Researcher: The binder covers a patch of strands, loops and adjoining helices on a winged helix domain-containing protein from Digenea, homologous-pairing protein 2.

Target: MSNIACKGDVLTFFEKENRPFSVIDVCNALKNYGKTGISRALDDLVEEGSIKEKAYGKQKVYVYDQNKLPSFDENEIKKMEVQSANLSVELTEEQKKLKSVSEELKRVTSSLTKEEAEKELTQVKEKLKEIETEVKSLKAKGPGITEADLKSNFEINYPCY

Starting binder: MPLPLKMTLIKRLIEAFFNLPDKLYEERKAAGAGDGEGAQRELKRVIRTLLAAFNRKRAAILQ

Here is the predicted structure of the unmutated complex.
Amino acid sequence: MSNIACKGDVLTFFEKENRPFSVIDVCNALKNYGKTGISRALDDLVEEGSIKEKAYGKQKVYVYDQNKLPSFDENEIKKMEVQSANLSVELTEEQKKLKSVSEELKRVTSSLTKEEAEKELTQVKEKLKEIETEVKSLKAKGPGITEADLKSNFEINYPCY
Amino acid sequence: MPLPLKMTLIKRLIEAFFNLPDKLYEERKAAGAGDGEGAQRELKRVIRTLLAAFNRKRAAILQ
């Protein structure tokens, strides 16, 4: 492994990740290179200004040079911050409205389903009573319709619930 | 969030991260804590904790 290849890979890693790393973290991410090679690459990149080093006592942390990244107008950034905050408030308000509507829908749907089932059961009971009365009348005058015929009509019209 | 805002917030977060351990280090020295092996191990653990917290905040910005 050449020192040039290691330095290039380390630089690309820092630009892509754009977050702080210790030497050990870089070694763990770039396992093709040893600690000595990575430490040398870090020192070289700091010297040329491609990454920044910060020492906290004996501990060192590195990050990509932020001045090499795009910068944006502070007034436009402030407008974006205000717009993002306003949209977040609006989103929260719409989510509350959606939750309220969803809860009302659940109440209405549950009541309608129960009421529909009860209504259908009552209708079936009334039709059964009417058919049973008609069958009894027809049996007293003579055979014309059997109970099987009446049961077949019920099963077709009222599937099992 | 627009991408320019995400990038700017990450840049600000990085700058805050680089200033925070200096403040902790200076406060420890002012309180009489030395630069011995025990102090360096504690500082290393603090830095590891701050890096984890940084990565959580960065992830929240990027989502």

Modeller: All structures and outcomes here are computed, not measured. The binder's first helix stretches from the target's Met80 to its Tyr56, while the second lies over Gln59 and Pro20. Swapped residues always belong to the binder, and the residues they touch to the target.

Researcher: The first round puts alanine in place of Leu5, which rests on Met80 and Glu81, and valine in place of Phe54, which covers Arg19 and Pro20. What happens?

Modeller: Predicted affinity is lower, so the starting design remains the current lead. The binder shifts, Ala5 only grazes Met80, and Val54 keeps just Pro20. Smaller side chains probably bury less surface, though either swap could be responsible.

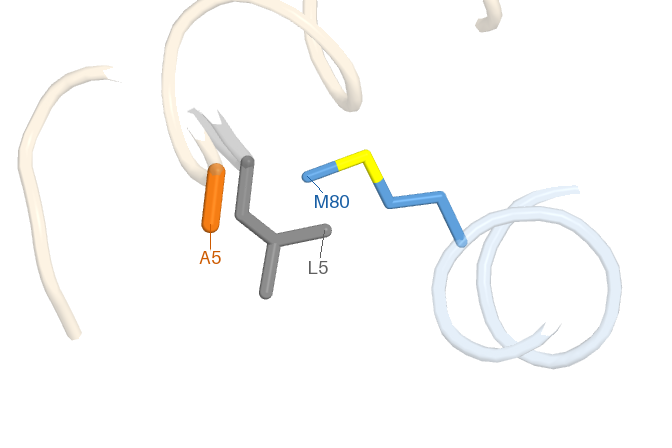
Alanine in place of Leu5 near target Met80, with the old side chain gray, the new one orange and target residues blue. The close-ups each come from a single predicted structure, whose polar contacts are dashed; the text goes by what most predictions agree on, which may be fewer bonds.

Researcher: What about aspartate in place of both Tyr25, which grazes Gly57, and Leu43, which touches Tyr56?

Modeller: The predicted effect is positive, and both carry forward into the current lead. Each aspartate meets Tyr56, and Asp25 hydrogen-bonds to the Gly57 backbone. Negative charge may suit this lysine-flanked turn, but the credit cannot be divided.

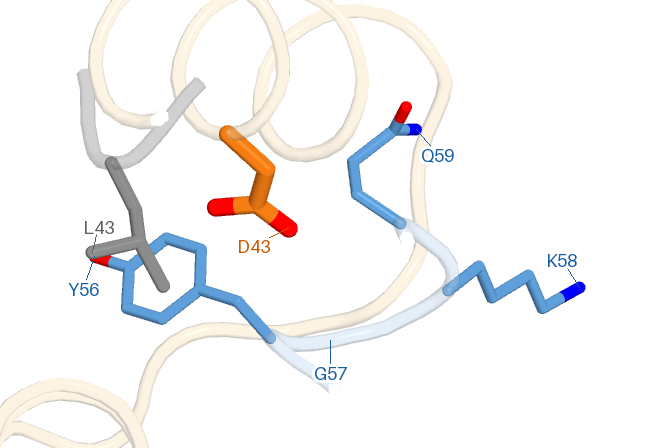
Aspartate in place of Leu43, with target Tyr56, Gly57, Lys58 and Gln59.

Researcher: Next comes glutamine in place of Pro4, against Phe72 and Met80, with valine in place of Ile14, against Asn18, Val63 and Gln66.

Modeller: Predicted affinity holds steady, and neither is kept. Gln4 retains both partners, while Val14 gives up Asn18, apparently a dispensable contact.

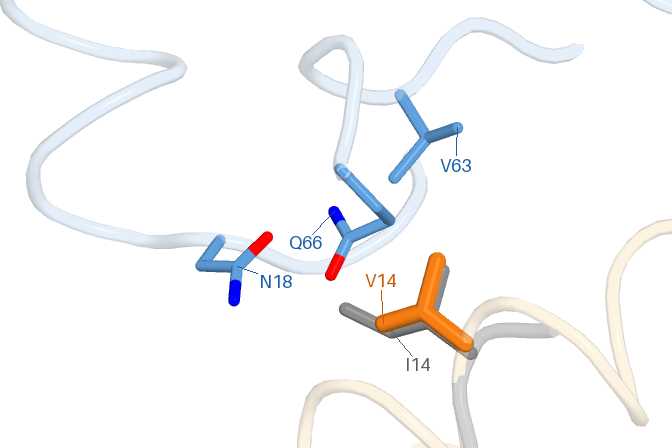
Valine in place of Ile14, with target Asn18, Val63 and Gln66.

Researcher: And isoleucine in place of Asp43, which lies against Tyr56?

Modeller: That is predicted to be damaging, so aspartate stays. Ile43 touches Tyr56 and Gln59, but the binder's Asp22, Arg28 and Asp35 lose packing contacts. This lone swap suggests that a small acidic group near the target's Lys58 matters more than added hydrophobic surface.

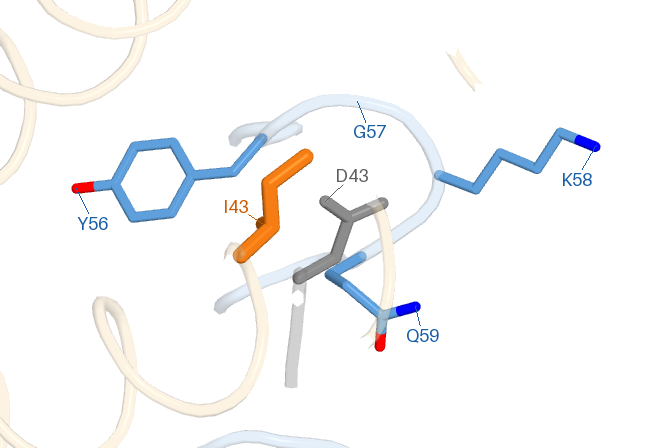
Isoleucine in place of Asp43, with target Tyr56, Gly57, Lys58 and Gln59.

Researcher: Leu51 sits on Pro20. How does phenylalanine in place of Leu51 fare?

Modeller: The predicted effect is neutral, and leucine stays. The ring also reaches Phe21, Ser22 and Val61, but the binder's Ile47 loses Gln59, possibly offsetting the gain.

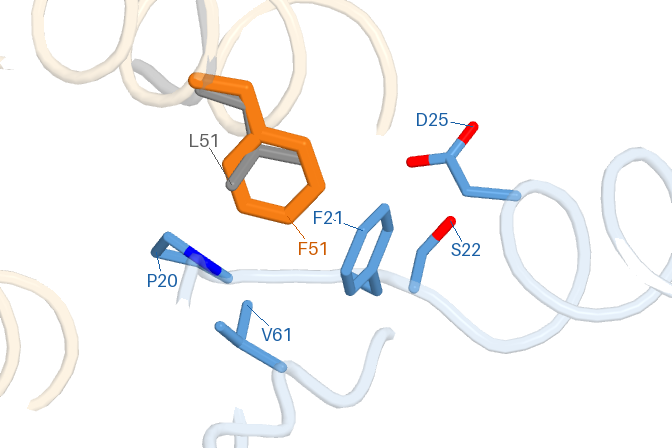
Phenylalanine in place of Leu51, with target Pro20, Phe21, Ser22 and Val61.

Researcher: Consider tyrosine in place of Phe54, over Arg19 and Pro20.

Modeller: It is predicted to be tolerated, without displacing the current lead. The ring keeps both partners, and the hydroxyl seems to add nothing.

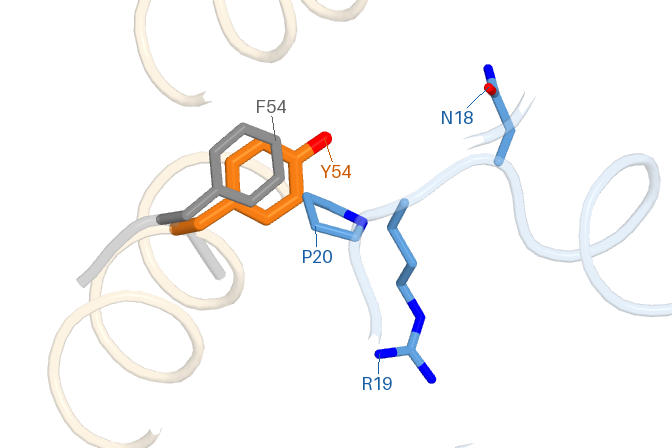
Tyrosine in place of Phe54, with target Asn18, Arg19 and Pro20.

Researcher: What of isoleucine in place of Val46, which touches Tyr56?

Modeller: Predicted affinity barely moves, so valine stays. Ile46 still meets only Tyr56, suggesting its extra carbon finds little to fill.

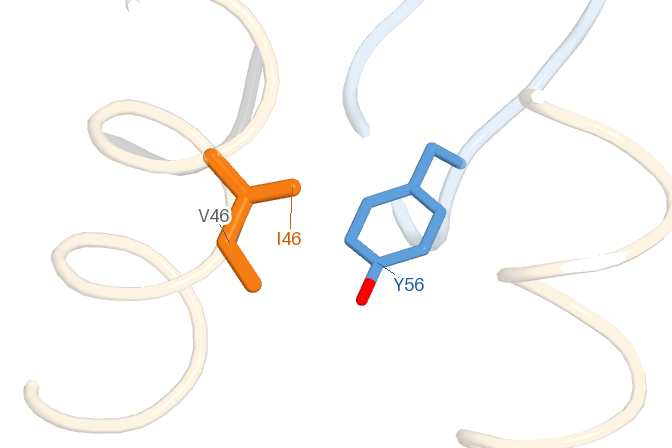
Isoleucine in place of Val46 beside target Tyr56.

Researcher: This round has methionine in place of Thr8, which contacts Ile77, and leucine in place of Lys44, which contacts Gln59.

Modeller: The predicted effect is negative, and both are dropped. Leu44 keeps Gln59, but Met8 trades Ile77 for Phe72, Glu76 and Met80. The binder moves, its Leu5 leaving Met80 and its Met7 leaving Pro70. Methionine may crowd this end, though neither swap appears alone.

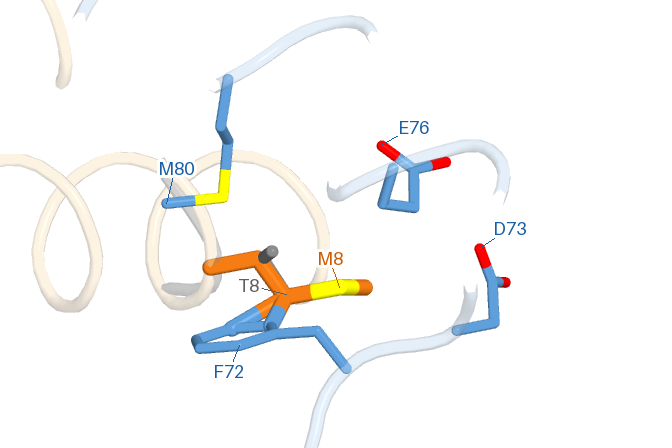
Methionine in place of Thr8, with target Phe72, Glu76 and Met80.

Researcher: Suppose we put histidine in place of Leu5, on Met80 and Glu81, and leucine in place of Val46, on Tyr56?

Modeller: Predicted affinity is much lower, and the pair is discarded. His5 merely brushes Ile77 and Glu81, Leu46 has no lasting contact, and the shifted binder loses further contacts with Met80, Pro70 and Lys54. As with alanine, weakened hydrophobic packing at position 5 is plausible, but Leu46 may share the blame.

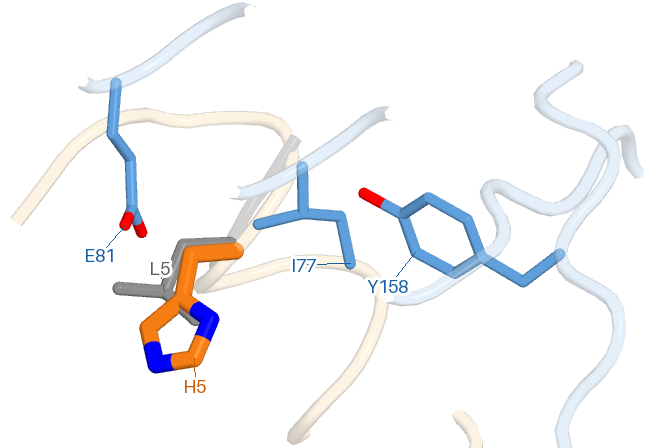
Histidine in place of Leu5, with target Ile77, Glu81 and Tyr158.

Researcher: Now proline in place of Asp22, which forms a salt bridge with Lys54, and asparagine in place of Asp35, which touches Lys58?

Modeller: Together they are predicted to be damaging, so both aspartates stay. Neither replacement holds a contact, and the binder's Asp25, Arg28 and Val46 leave Tyr56. Two charges near lysines disappear, and proline may also distort the helix.

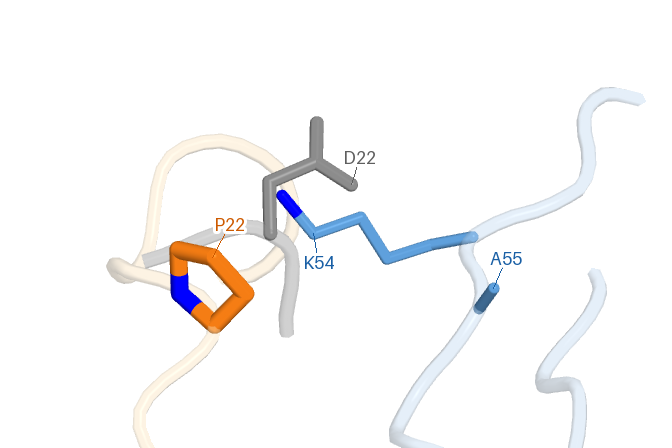
Proline in place of Asp22, with target Lys54 and Ala55.

Researcher: How about valine in place of Pro21, which contacts Lys54?

Modeller: This is predicted to be advantageous, and Val21 joins the current lead. The binder resettles, with valine against both Lys54 and Tyr56. Restoring a backbone hydrogen-bond donor within the helix may help, as may the branched side chain's fit.

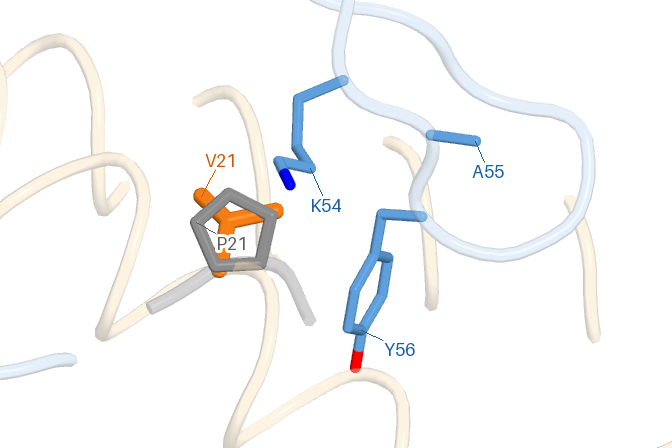
Valine in place of Pro21, with target Lys54, Ala55 and Tyr56.

Researcher: What does glutamate in place of Asp35, beside Lys58, do?

Modeller: Predicted affinity is about the same, so aspartate stays. Glu35 has no persistent partner, which hints that the earlier paired loss owed more to position 22, though glutamate preserves the charge that asparagine removes.

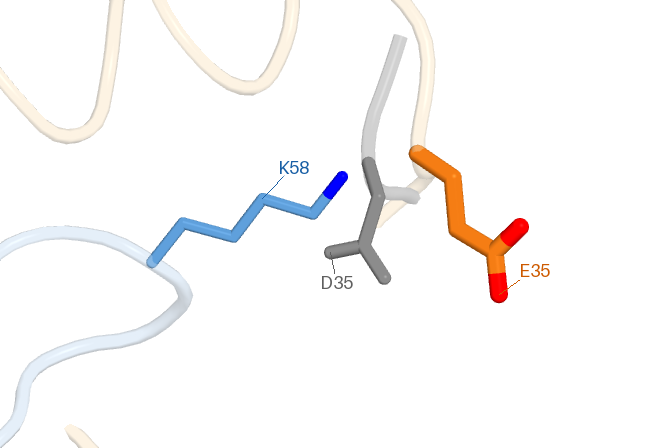
Glutamate in place of Asp35 near target Lys58.

Researcher: And glutamine in place of Leu9, which has no stable target contact?

Modeller: The predicted effect is negligible, and leucine stays. Gln9 also lacks a partner, so this position probably contributes little to the interface.

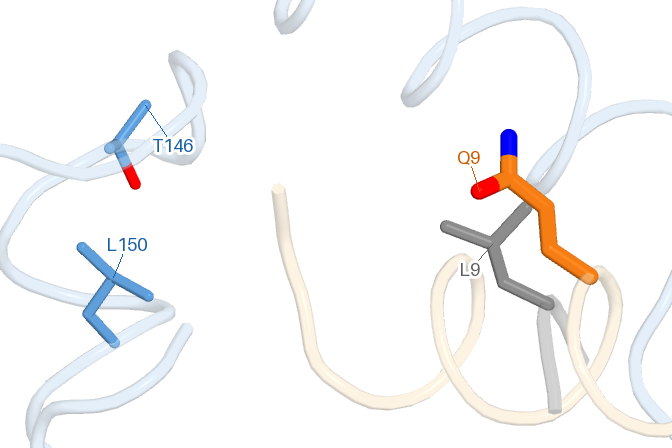
Glutamine in place of Leu9, with target Thr146 and Leu150.

Researcher: Take glycine in place of Leu24 and glutamate in place of Asp25. Both originals touch Tyr56, and Asp25 bonds to the Gly57 backbone.

Modeller: The pair is predicted to be tolerated, but is not adopted. Gly24 scarcely reaches Tyr56, while Glu25 preserves both interactions. Either acid seems to serve, and leucine's bulk looks optional.

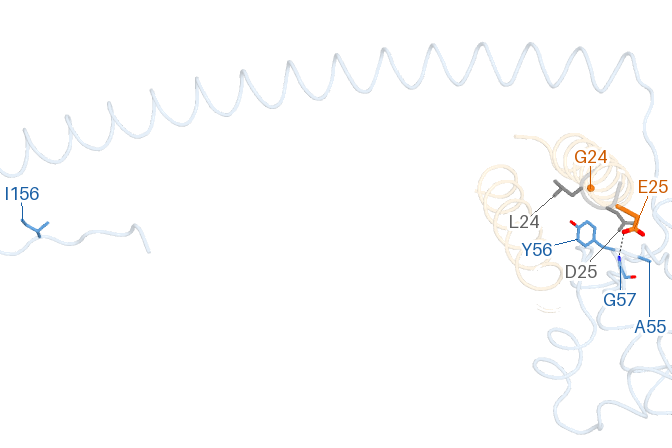
Glycine in place of Leu24 and glutamate in place of Asp25, with target Tyr56 and Gly57.

Researcher: Then methionine in place of Ile10, which skims Asn18, and threonine in place of Val21, against Lys54 and Tyr56?

Modeller: Predicted affinity stays level, and neither carries forward. Both keep the same contacts. Threonine resembles valine in shape and also supplies a backbone donor, which may explain its fit.

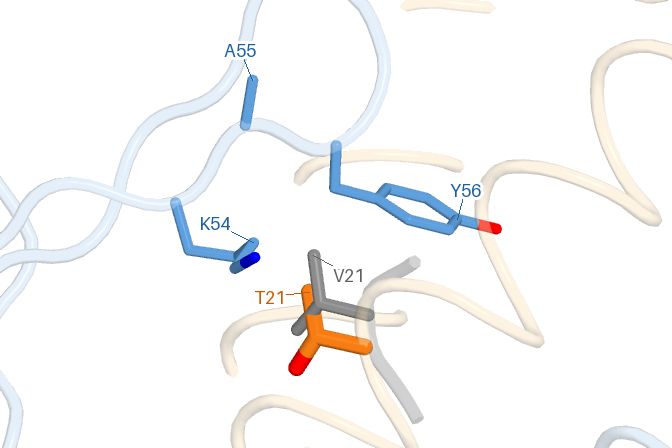
Threonine in place of Val21, with target Lys54, Ala55 and Tyr56.

Researcher: Arg58 bonds to the Glu17 backbone and lies against Arg19, while Ile61 has no steady partner. What about threonine in place of Arg58 and glycine in place of Ile61?

Modeller: The predicted effect is neutral, leaving the current lead unchanged. Neither replacement engages the target. Relief from repulsion between the arginines may balance the lost hydrogen bond.

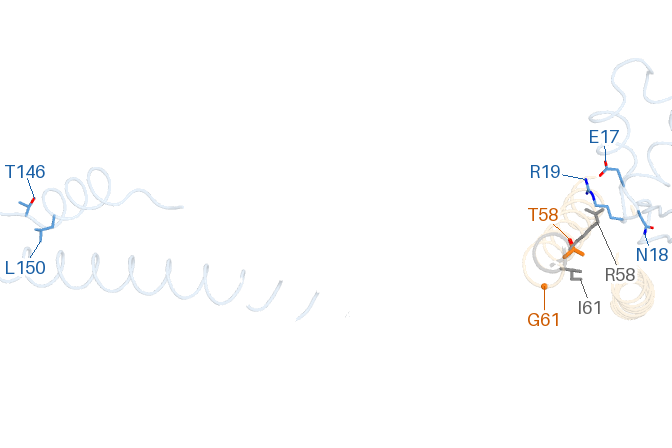
Threonine in place of Arg58 and glycine in place of Ile61, with target Glu17, Asn18 and Arg19.

Researcher: How does glutamate in place of Phe54, on Arg19 and Pro20, turn out?

Modeller: It is predicted to be tolerated, though phenylalanine stays. The binder shifts, Glu54 keeps Pro20, and the binder's Asn55 picks up Arg19. A ring appears unnecessary, which points tentatively to position 5 for the first round's loss.

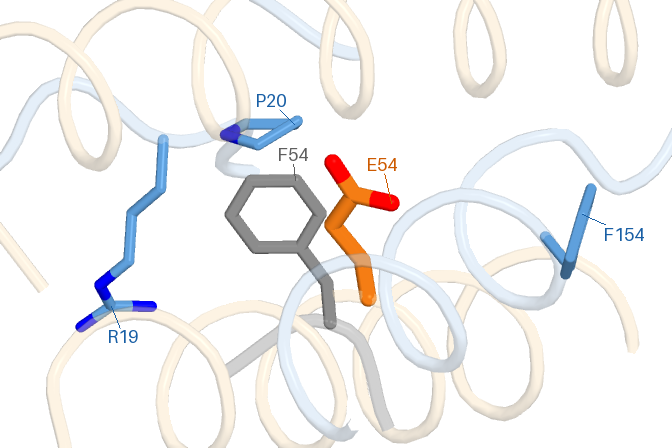
Glutamate in place of Phe54, with target Arg19, Pro20 and Phe154.

Researcher: What follows from phenylalanine in place of Leu20, which has no regular contact, and arginine in place of Leu24, on Tyr56?

Modeller: Predicted affinity hardly changes, and neither is retained. Arg24 keeps Tyr56, and Phe20 reaches Phe154 and Glu155. The contacts do not explain why that extra reach brings nothing.

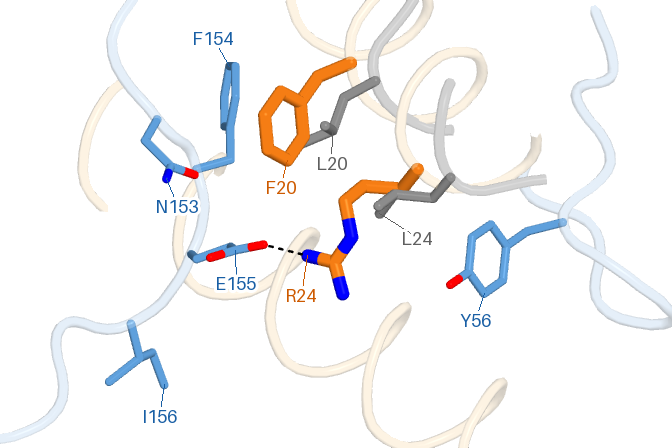
Phenylalanine in place of Leu20 and arginine in place of Leu24, with target Tyr56, Phe154 and Glu155.

Researcher: And isoleucine in place of Leu24, against Tyr56?

Modeller: The predicted effect is again neutral, so leucine stays. Ile24 keeps Tyr56, while the binder's Asp25 loses its bond to Gly57, suggesting that bond is not essential.

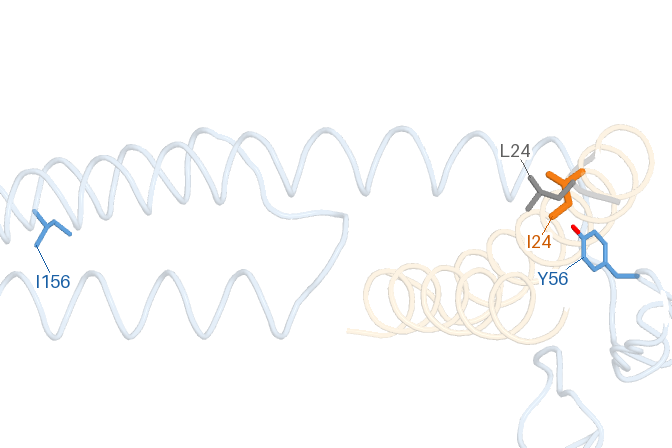
Isoleucine in place of Leu24, with target Tyr56 and Ile156.

Researcher: Which design is best overall?

Modeller: The one with valine in place of Pro21 and aspartate in place of both Tyr25 and Leu43. Its predicted affinity is far higher than the starting binder's, and its interface is modelled with confidence.

Final binder: MPLPLKMTLIKRLIEAFFNLVDKLDEERKAAGAGDGEGAQREDKRVIRTLLAAFNRKRAAILQ

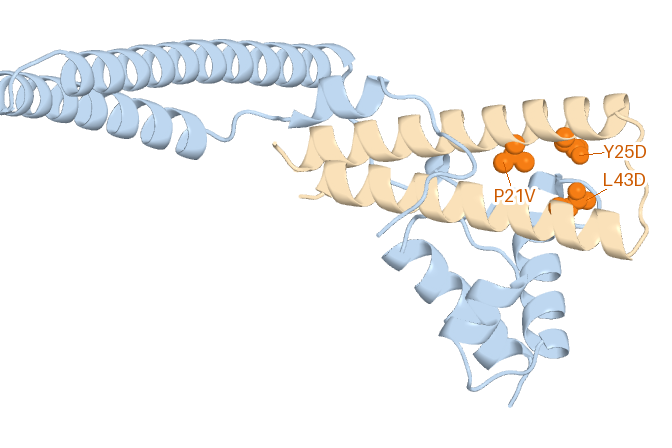
The final complex, with the target pale blue, the binder pale orange and side chains changed from the start as orange spheres.

Researcher: So what does this target want from a binder?

Modeller: Around the target's Lys54, Tyr56 and Lys58, the predictions favor a small branched residue at binder position 21 and acids at 22, 25 and 43. At the other end, they favor Leu5 on Met80 and compact Thr8 on Ile77. Evidence for 5, 8, 22 and 25 comes only from paired swaps. The binder's Phe17, Phe18 and Ile47 supply hydrophobic packing in between but are never varied, while positions 9, 24, 54 and 58 look permissive. The predictions argue against isoleucine at 43, proline at 21 and probably 22, and, less certainly, alanine or histidine at 5 and methionine at 8.